# Nanobody variants against an Acholeplasmataceae transcriptional repressor

The target is a transcriptional repressor from Acholeplasmataceae.

Target sequence: MSARNTNQKQIVYEALLEHKDHPTSLEIYQGLKKRGEKIGKTTVYRILNNLVQEEKICRINTFNNVSHYDYVLDGHIHFICEKCNKIIDLENTKYLQDALKEMHINHNNLLIYGICADCKGDKEESLF

Starting nanobody (both chains are numbered sequentially): EVQLVESGGGLVQAGGSLRLSCVASGIIVSKYAMAWYRQPPGNERDWVATIASDRTRYADSVKGRFTVSRDNAKNTLYLQMNSLEPEDTATYYCWDQFNDIWGQGTLVTVSS

This is the structural model for those sequences.
Amino acid sequence: MSARNTNQKQIVYEALLEHKDHPTSLEIYQGLKKRGEKIGKTTVYRILNNLVQEEKICRINTFNNVSHYDYVLDGHIHFICEKCNKIIDLENTKYLQDALKEMHINHNNLLIYGICADCKGDKEESLF
Amino acid sequence: EVQLVESGGGLVQAGGSLRLSCVASGIIVSKYAMAWYRQPPGNERDWVATIASDRTRYADSVKGRFTVSRDNAKNTLYLQMNSLEPEDTATYYCWDQFNDIWGQGTLVTVSS
């Protein structure tokens, strides 16, 4: 049933759109379940993977081996903290866009790894 | 087939306001992430704003001056542009992100 499969894809996509931040697969599934949707967890995960492969959404992997998702494809940058795994949206400035273009780098999902301000003091002793 | 048609562009003096419209057919705009982009003369398209569900995001250059919204009954996306500056001169496009469909654009010229 192609109409049934199209409906499930739309339901999962709309659930992603309702999230404020970068939800995990589990959070998306739990939101659908809370709304009373009769869709299996495995089906939600498969649909999210397919949407990533179709370049309709992006996947953000954190250091604790958890995938997060973002429906916004405006070219912003995701900063991922190596210590706490928080994900921060950063604007892709005109200067950076021009530099990437000069280097012939195409991109749809720019990632930066580092230590966020909240975690900064905790890590310095390990560097000594 | 999805179609997006922008309108509302024109000539306006600096400090003025305009409201752009993007009328959609073939999709229900409230079910997709929709965006406004602009292309200044001689330059590439720049992101302006995105609306998805009840959330909006704005480029830093337009925050506080531009507001994206939609009217679901008319299946129409809006961009309210206030405190316009000559640097806002561009062709403005709406974008259906999921289907990768662009409108034809509407020209906004801001004179000093």

All structures and binding effects here are computed estimates, and experiments would be needed to confirm them.

## CDR1, CDR3 and the target's first helix

Variant 1 applies Y32P+Q97R+F98W to the starting binder. Y32 hydrogen-bonds to target Q10 and rests on Y13, Q97 bonds to the target backbone at Y71 and L73, and F98 lies against target Y13, L51 and K56. The variant is predicted to bind far worse, and the start remains the running best. No reliable binding pose emerges. Proline may distort CDR1, or the larger side chains may crowd CDR3.

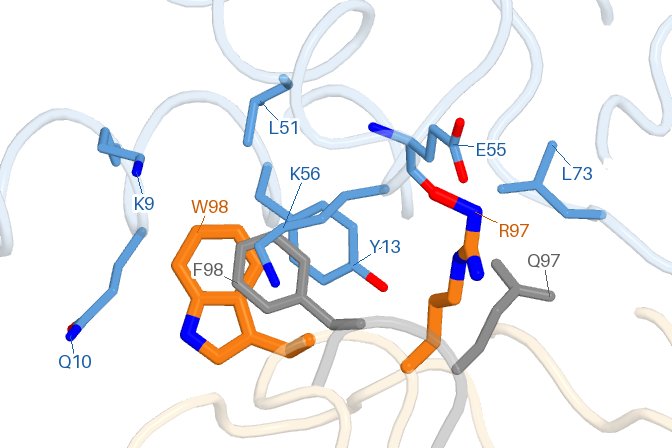
Binder edits Q97R and F98W near target Y13, K56 and L73, with old side chains gray, new ones orange and target residues blue. In every panel, a dashed line is a polar contact in that particular model; a bond that most other predictions lack is treated as absent in the text.

Variant 2 is K31H+Y32G+S53W. K31 lies against target E14, Y32 meets target Q10 and Y13, and S53 grazes target L17 and E18. The combination is predicted to diminish binding sharply. W53 settles against L17 and E18 and bonds to the L17 backbone, but H31 and G32 make only faint contact. The gain in CDR2 apparently cannot offset CDR1's looser hold on the helix.

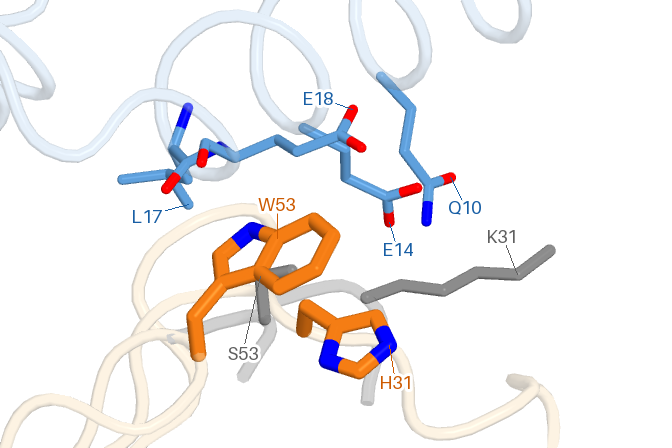
Binder edits K31H and S53W near target Q10, E14, L17 and E18.

## CDR2 and the neighbouring loops

Variant 3, T50Q+A59K, changes two CDR2 residues that only brush the target, T50 at D74 and A59 at E91. It is predicted to bind better and becomes the running best. Q50 lies along target L73 and G75 and hydrogen-bonds to H76 and the G75 backbone, while K59 just reaches target K94. Binder Y37 gains a bond to target D74, although R57 loses its salt bridge there. Glutamine's longer reach probably lets its amide engage a loop that threonine scarcely meets.

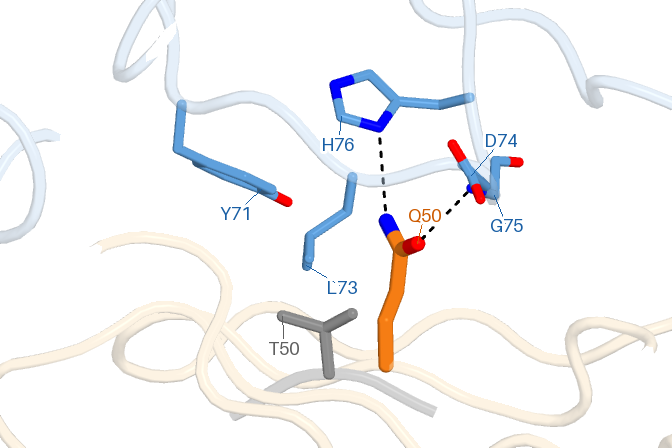
Binder edit T50Q beside target L73, D74, G75 and H76.

Variant 4 adds Y32R+S53G+Q97N+F98L. In the running best, Y32 contacts target Q10 and Y13, S53 grazes target L17, Q97 meets target E55, V72 and L73, and F98 covers target Y13, L51 and K56. These edits are predicted to boost binding, and all four are carried forward. N97 hydrogen-bonds to Y13 and to the backbone of K56 and V72. L98 keeps the Y13 contact and a backbone bond to K56, whereas R32 and G53 touch only lightly. The shorter amide seems well placed to link separate target segments, though no edit is tested alone.

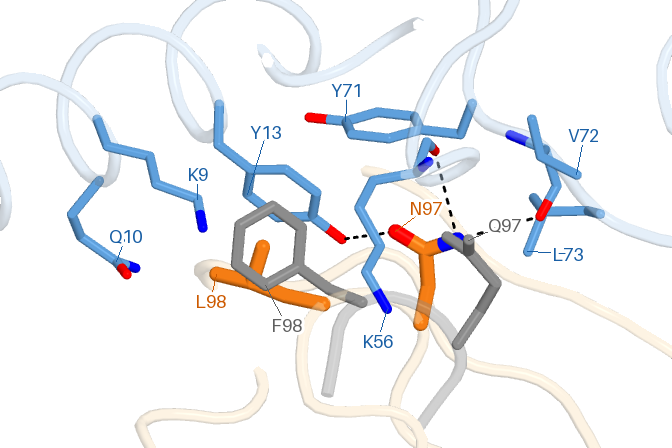
Binder edits Q97N and F98L near target Y13, K56, V72 and L73.

In variant 5, S30F+A33D+R57T, the outgoing S30 grazes target L17. A33 sits against target Y71 and L73 with a backbone bond to Y13, and R57 contacts target H76 and forms a salt bridge with D89. Predicted binding is worse, so variant 4 stands. The pose shifts, D33 keeps only the bond to Y13, and F30 and T57 make little contact. A carboxylate probably suits the nonpolar Y71 and L73 surface poorly, and threonine lacks arginine's reach.

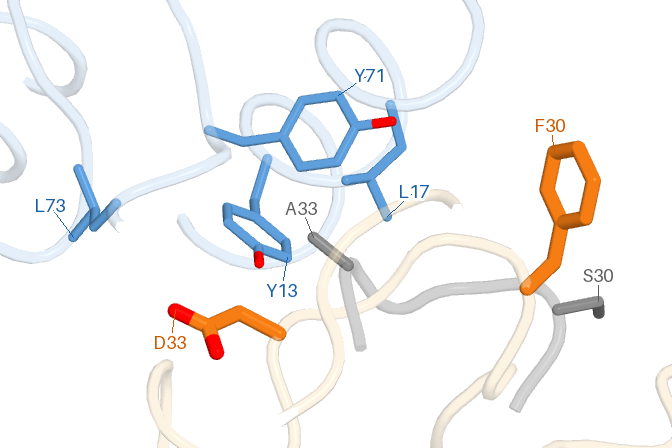
Binder edits A33D and S30F near target Y13, L17, Y71 and L73.

Variant 6 is G53N+R55T. G53 skims target L17, while R55 bonds to the backbone of target H19, rests on K20 and pairs with D70. A large drop in binding is predicted. N53 gains backbone partners at L17 and H19, but T55 has no lasting contact. Losing the long cationic side chain may cost more than the new hydrogen bonds return.

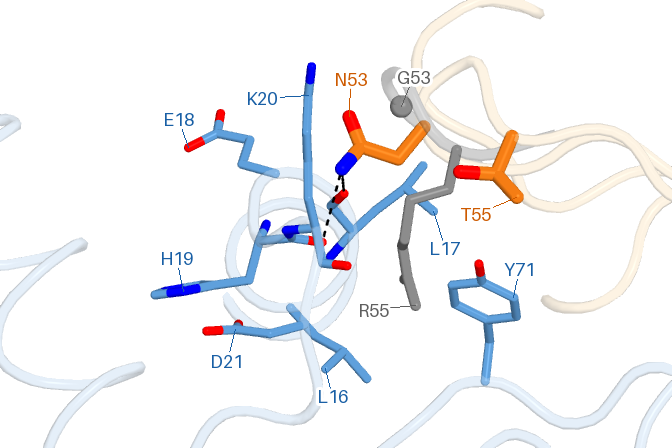
Binder edits R55T and G53N near target L17, H19 and K20.

## CDR3 around target Y13 and K56

Variant 7, R32G+N97Y, replaces R32, which lightly touches target Q10, Y13 and L17, and N97, which links target Y13, K56 and V72. It is predicted to bind much worse. The binder moves, Y97 retains only a backbone bond to K56, and binder A33 loses target Y13, Y71 and L73. The ring may be too large for asparagine's site, and glycine may loosen CDR1.

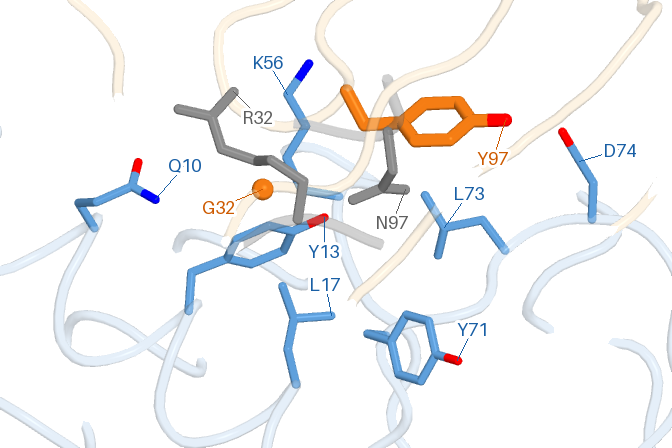
Binder edits N97Y and R32G near target Y13, L17, K56 and L73.

Variant 8 combines Q50T+G53S+N97F+N99S. Q50 contacts target L73 and H76, G53 skims target L17, N97 bonds to target Y13, K56 and V72, and N99 has no stable partner. The set is predicted to diminish binding greatly. In a shifted pose, T50 only brushes V72 and F97 keeps just a backbone bond to K56, while S53 and S99 add nothing. Removing the amides at both 50 and 97 is the likely cause.

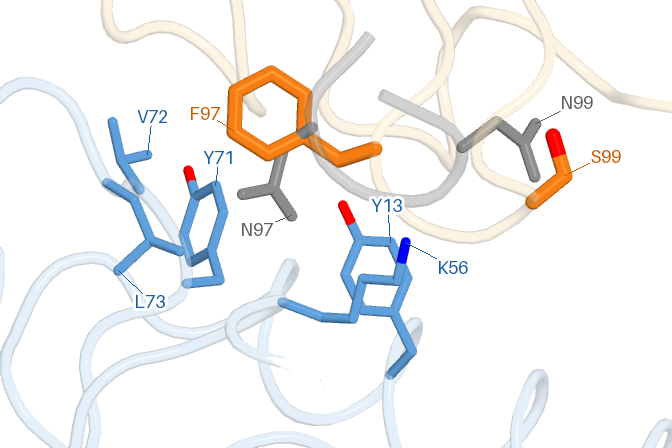
Binder edits N97F and N99S near target Y13, K56, V72 and L73.

Variant 9 is S30W+L98D. S30 grazes target L17, and L98 rests on target Y13 with a backbone bond to K56. The pair is predicted to bind far worse. D98 stays against Y13 and gains a salt bridge with K56, and W30 remains peripheral, so their own contacts do not explain the result. Binder A33 loses target Y13 and L73, however, which suggests a disturbance of CDR1.

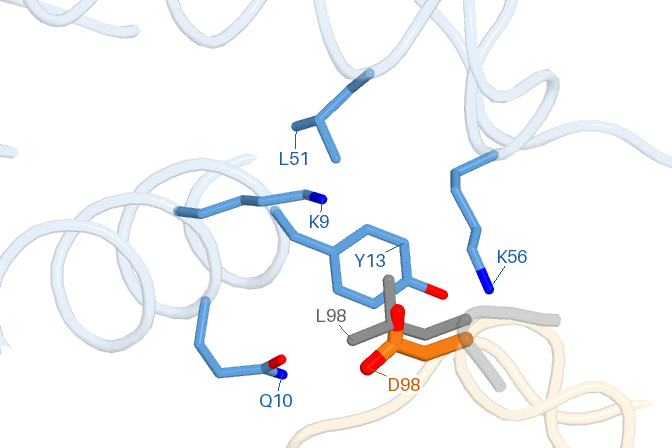
Binder edit L98D near target K9, Y13, L51 and K56.

Variant 10 makes S30L+R32T+W95M+N97Q. S30 and R32 lightly touch the target's first helix, W95 lies against target L73, and N97 bonds to target Y13, K56 and V72. Binding is predicted to fall steeply. The pose changes, M95 loses L73, Q97 keeps only a backbone bond to K56, and L30 and T32 stay marginal. Glutamine offers the same amide as asparagine, so side-chain length may matter, though losing the tryptophan could also be responsible.

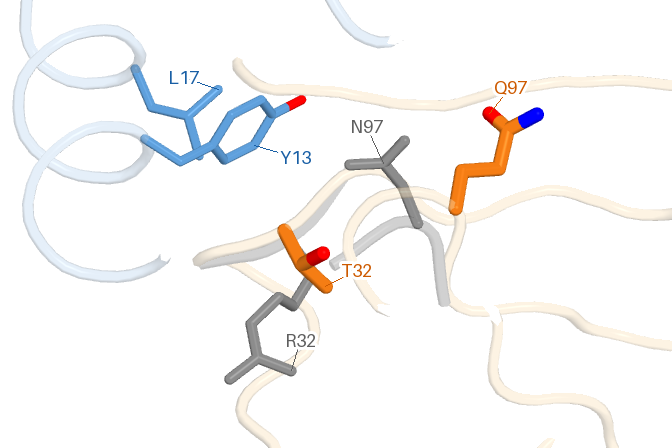
Binder edits N97Q and R32T near target Y13 and L17, with the old binder laid onto the new pose.

Variant 11 is R32N+R57K+N97D+L98F. R32 grazes target Q10, Y13 and L17, R57 meets target H76 and D89, and N97 and L98 both engage target Y13 and K56. This variant is predicted to bind much worse. N32 bonds to Q10, K57 preserves the salt bridge with D89, and F98 spreads onto target K9 and Q10. D97 still bonds to Y13 but loses the backbone of K56 and V72, plausibly because aspartate cannot donate hydrogen bonds as an amide does.

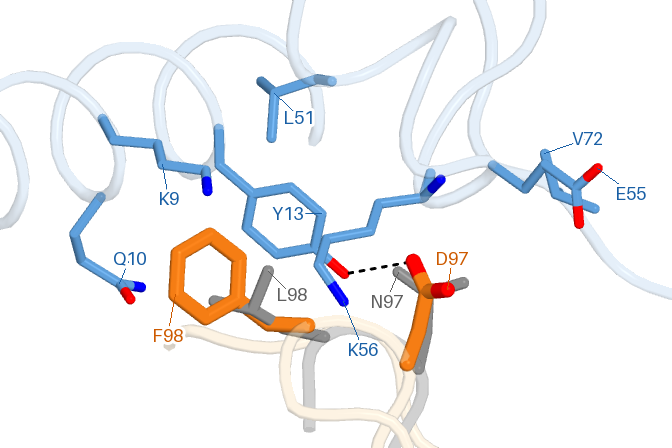
Binder edits L98F and N97D near target K9, Y13, K56 and V72.

## The CDR loops and their flanking residues

Variant 12 introduces K31R+K59A+N99D. K31 lies against target E14, K59 brushes target E91, and N99 makes no steady contact. The edits are predicted to boost binding, and this variant replaces variant 4 as the running best. R31 keeps E14 and adds a backbone bond to target Q10, D99 just reaches target K56, and A59 has no partner. Binder D46 gains a salt bridge with target K94, while R57 loses its bridge with D89. Better charge matching may help, with a lysine removed near K94 and an acid placed near K56.

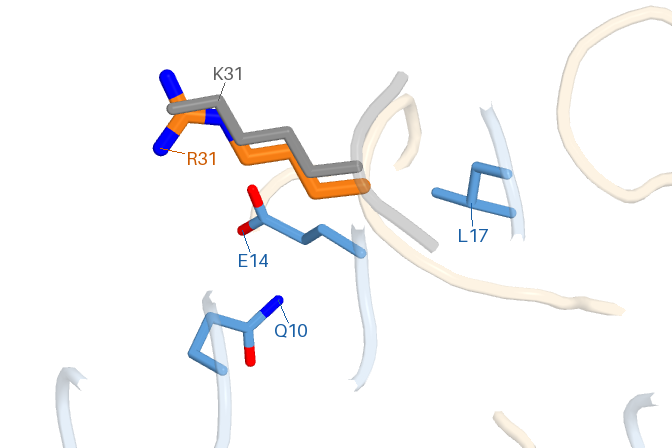
Binder edit K31R near target Q10, E14 and L17.

Variant 13, R57S+L98F, replaces R57, now lying along target G75 and H76, and L98, which rests on target Y13 and K56. It is predicted to diminish binding severely. S57 only brushes G75, and F98 lies against target K9, Q10 and Y13 while keeping the backbone bond to K56. Serine probably leaves the G75 and H76 surface uncovered, and the wider ring evidently does not compensate.

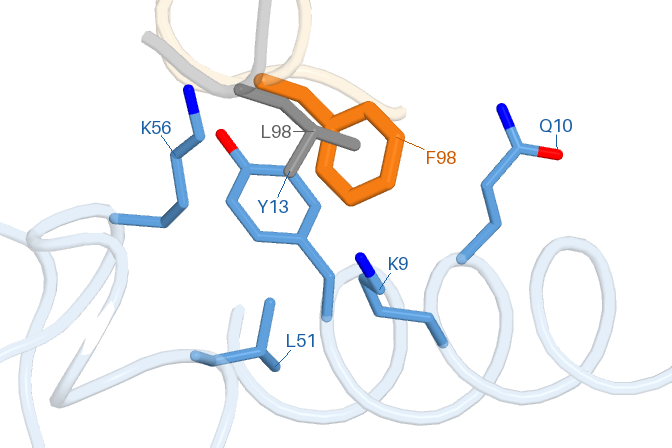
Binder edit L98F near target K9, Q10, Y13 and K56.

Variant 14 is R31L+A52M+N97G+D100M. R31 contacts target Q10 and E14, A52 sits against target Y71, N97 links target Y13, K56 and V72, and D100 grazes K56. The prediction is for far worse binding. The model finds no dependable pose, so there are no new contacts to inspect. Glycine cannot supply N97's side-chain bonds, and methionine may crowd Y71.

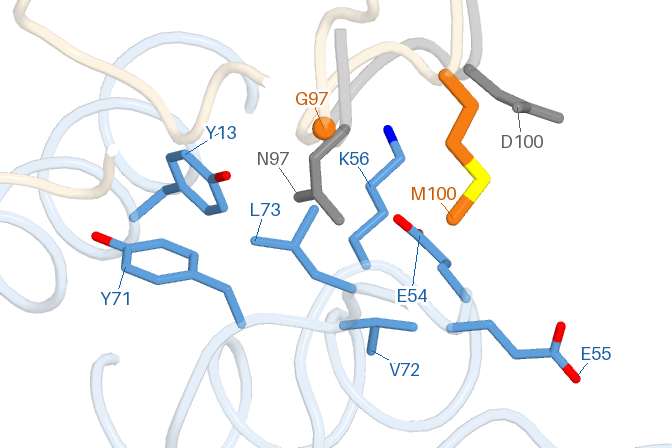
Binder edits N97G and D100M near target Y13, K56 and V72.

Variant 15 makes R31S+N97F, at the residue facing target Q10 and E14 and the one bonded to target Y13, K56 and V72. It is predicted to bind far worse. The binder's placement is again uncertain. Removing a positive charge beside E14 and an amide beside Y13 may weaken both CDR1 and CDR3.

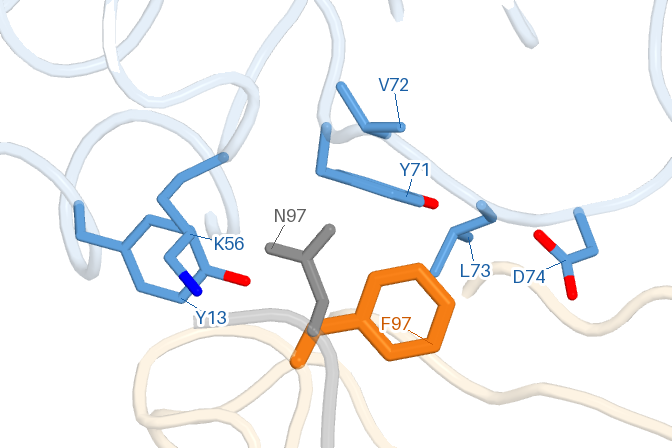
Binder edit N97F near target Y13, K56, V72 and L73.

Variant 16 is R32S+N97F+L98F. R32 skims the target's first helix, while N97 and L98 each contact target Y13 and hydrogen-bond to K56. The edits are predicted to diminish binding strongly. F97 lies against target Y13, K56, V72 and L73 but forms no hydrogen bonds, F98 reaches target K9, and S32 only grazes L17. Binder Y37 also loses target D74. Nonpolar contact seems a poor substitute for asparagine's directed bonds.

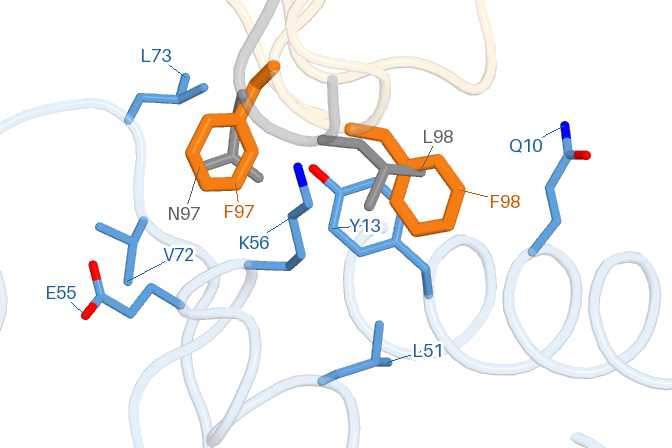
Binder edits N97F and L98F near target Y13, K56, V72 and L73.

Variant 17 applies S30K+A33L+R57S+D99E. S30 grazes target L17, A33 meets target Y13, Y71 and L73, R57 covers target G75 and H76, and D99 brushes target K56. Much worse binding is predicted. In a displaced pose, E99 pairs with target K9 and bonds to Q10, but L33 retains only L73, and K30 and S57 hardly touch. As with aspartate, a larger residue at 33 may unseat the binder, although both of those variants also shorten R57.

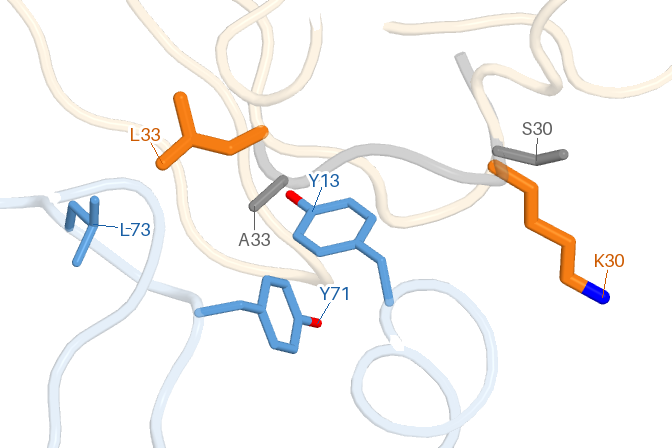
Binder edits A33L and S30K near target Y13, Y71 and L73.

## The interface as a whole

Variant 12 is the overall best and is predicted to bind far better than the start, with a confidently modelled interface. It carries K31R+Y32R+T50Q+S53G+Q97N+F98L+N99D, with position 59 restored to alanine.

Final nanobody: EVQLVESGGGLVQAGGSLRLSCVASGIIVSRRAMAWYRQPPGNERDWVAQIAGDRTRYADSVKGRFTVSRDNAKNTLYLQMNSLEPEDTATYYCWDNLDDIWGQGTLVTVSS

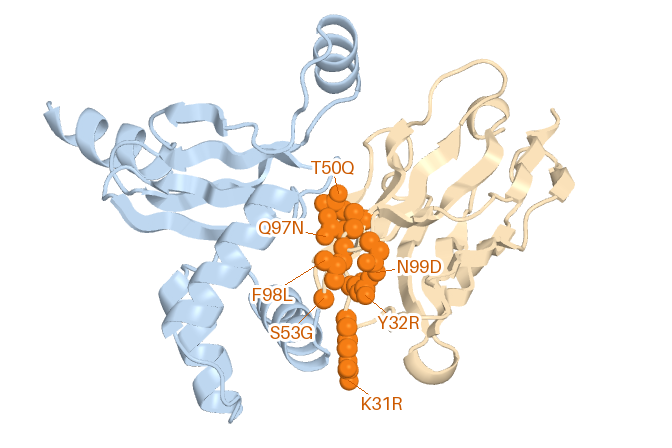
The final complex, with the target pale blue, the binder pale orange and side chains that differ from the start as orange spheres.

The predictions favor a binder that holds target Y13, K56 and the Y71 to H76 stretch together. Two amides appear central: a short one at binder 97, bonding to Y13 and the backbone of K56 and V72, and a longer one at 50, reaching G75 and H76. Around them, the favored binder residues are leucine at 98 against Y13 and K56, alanines at 33 and 52 against Y71, tryptophan at 95 against L73, and Y37 and W47 at D74.

Toward the edges, the predictions favor binder arginines at 31 beside target E14, at 55 paired with target D70, and at 57 along target G75 and H76. Framework acids E44 and D46 pair with target K101 and K94.

They disfavor replacing N97, enlarging A33, shortening R55 or R57, and placing an aromatic or acidic residue at 98. Because every variant combines edits, these preferences are inferred from patterns. A new salt bridge or hydrogen bond at the periphery is not expected to help if the contacts around target Y13 and L73 are lost.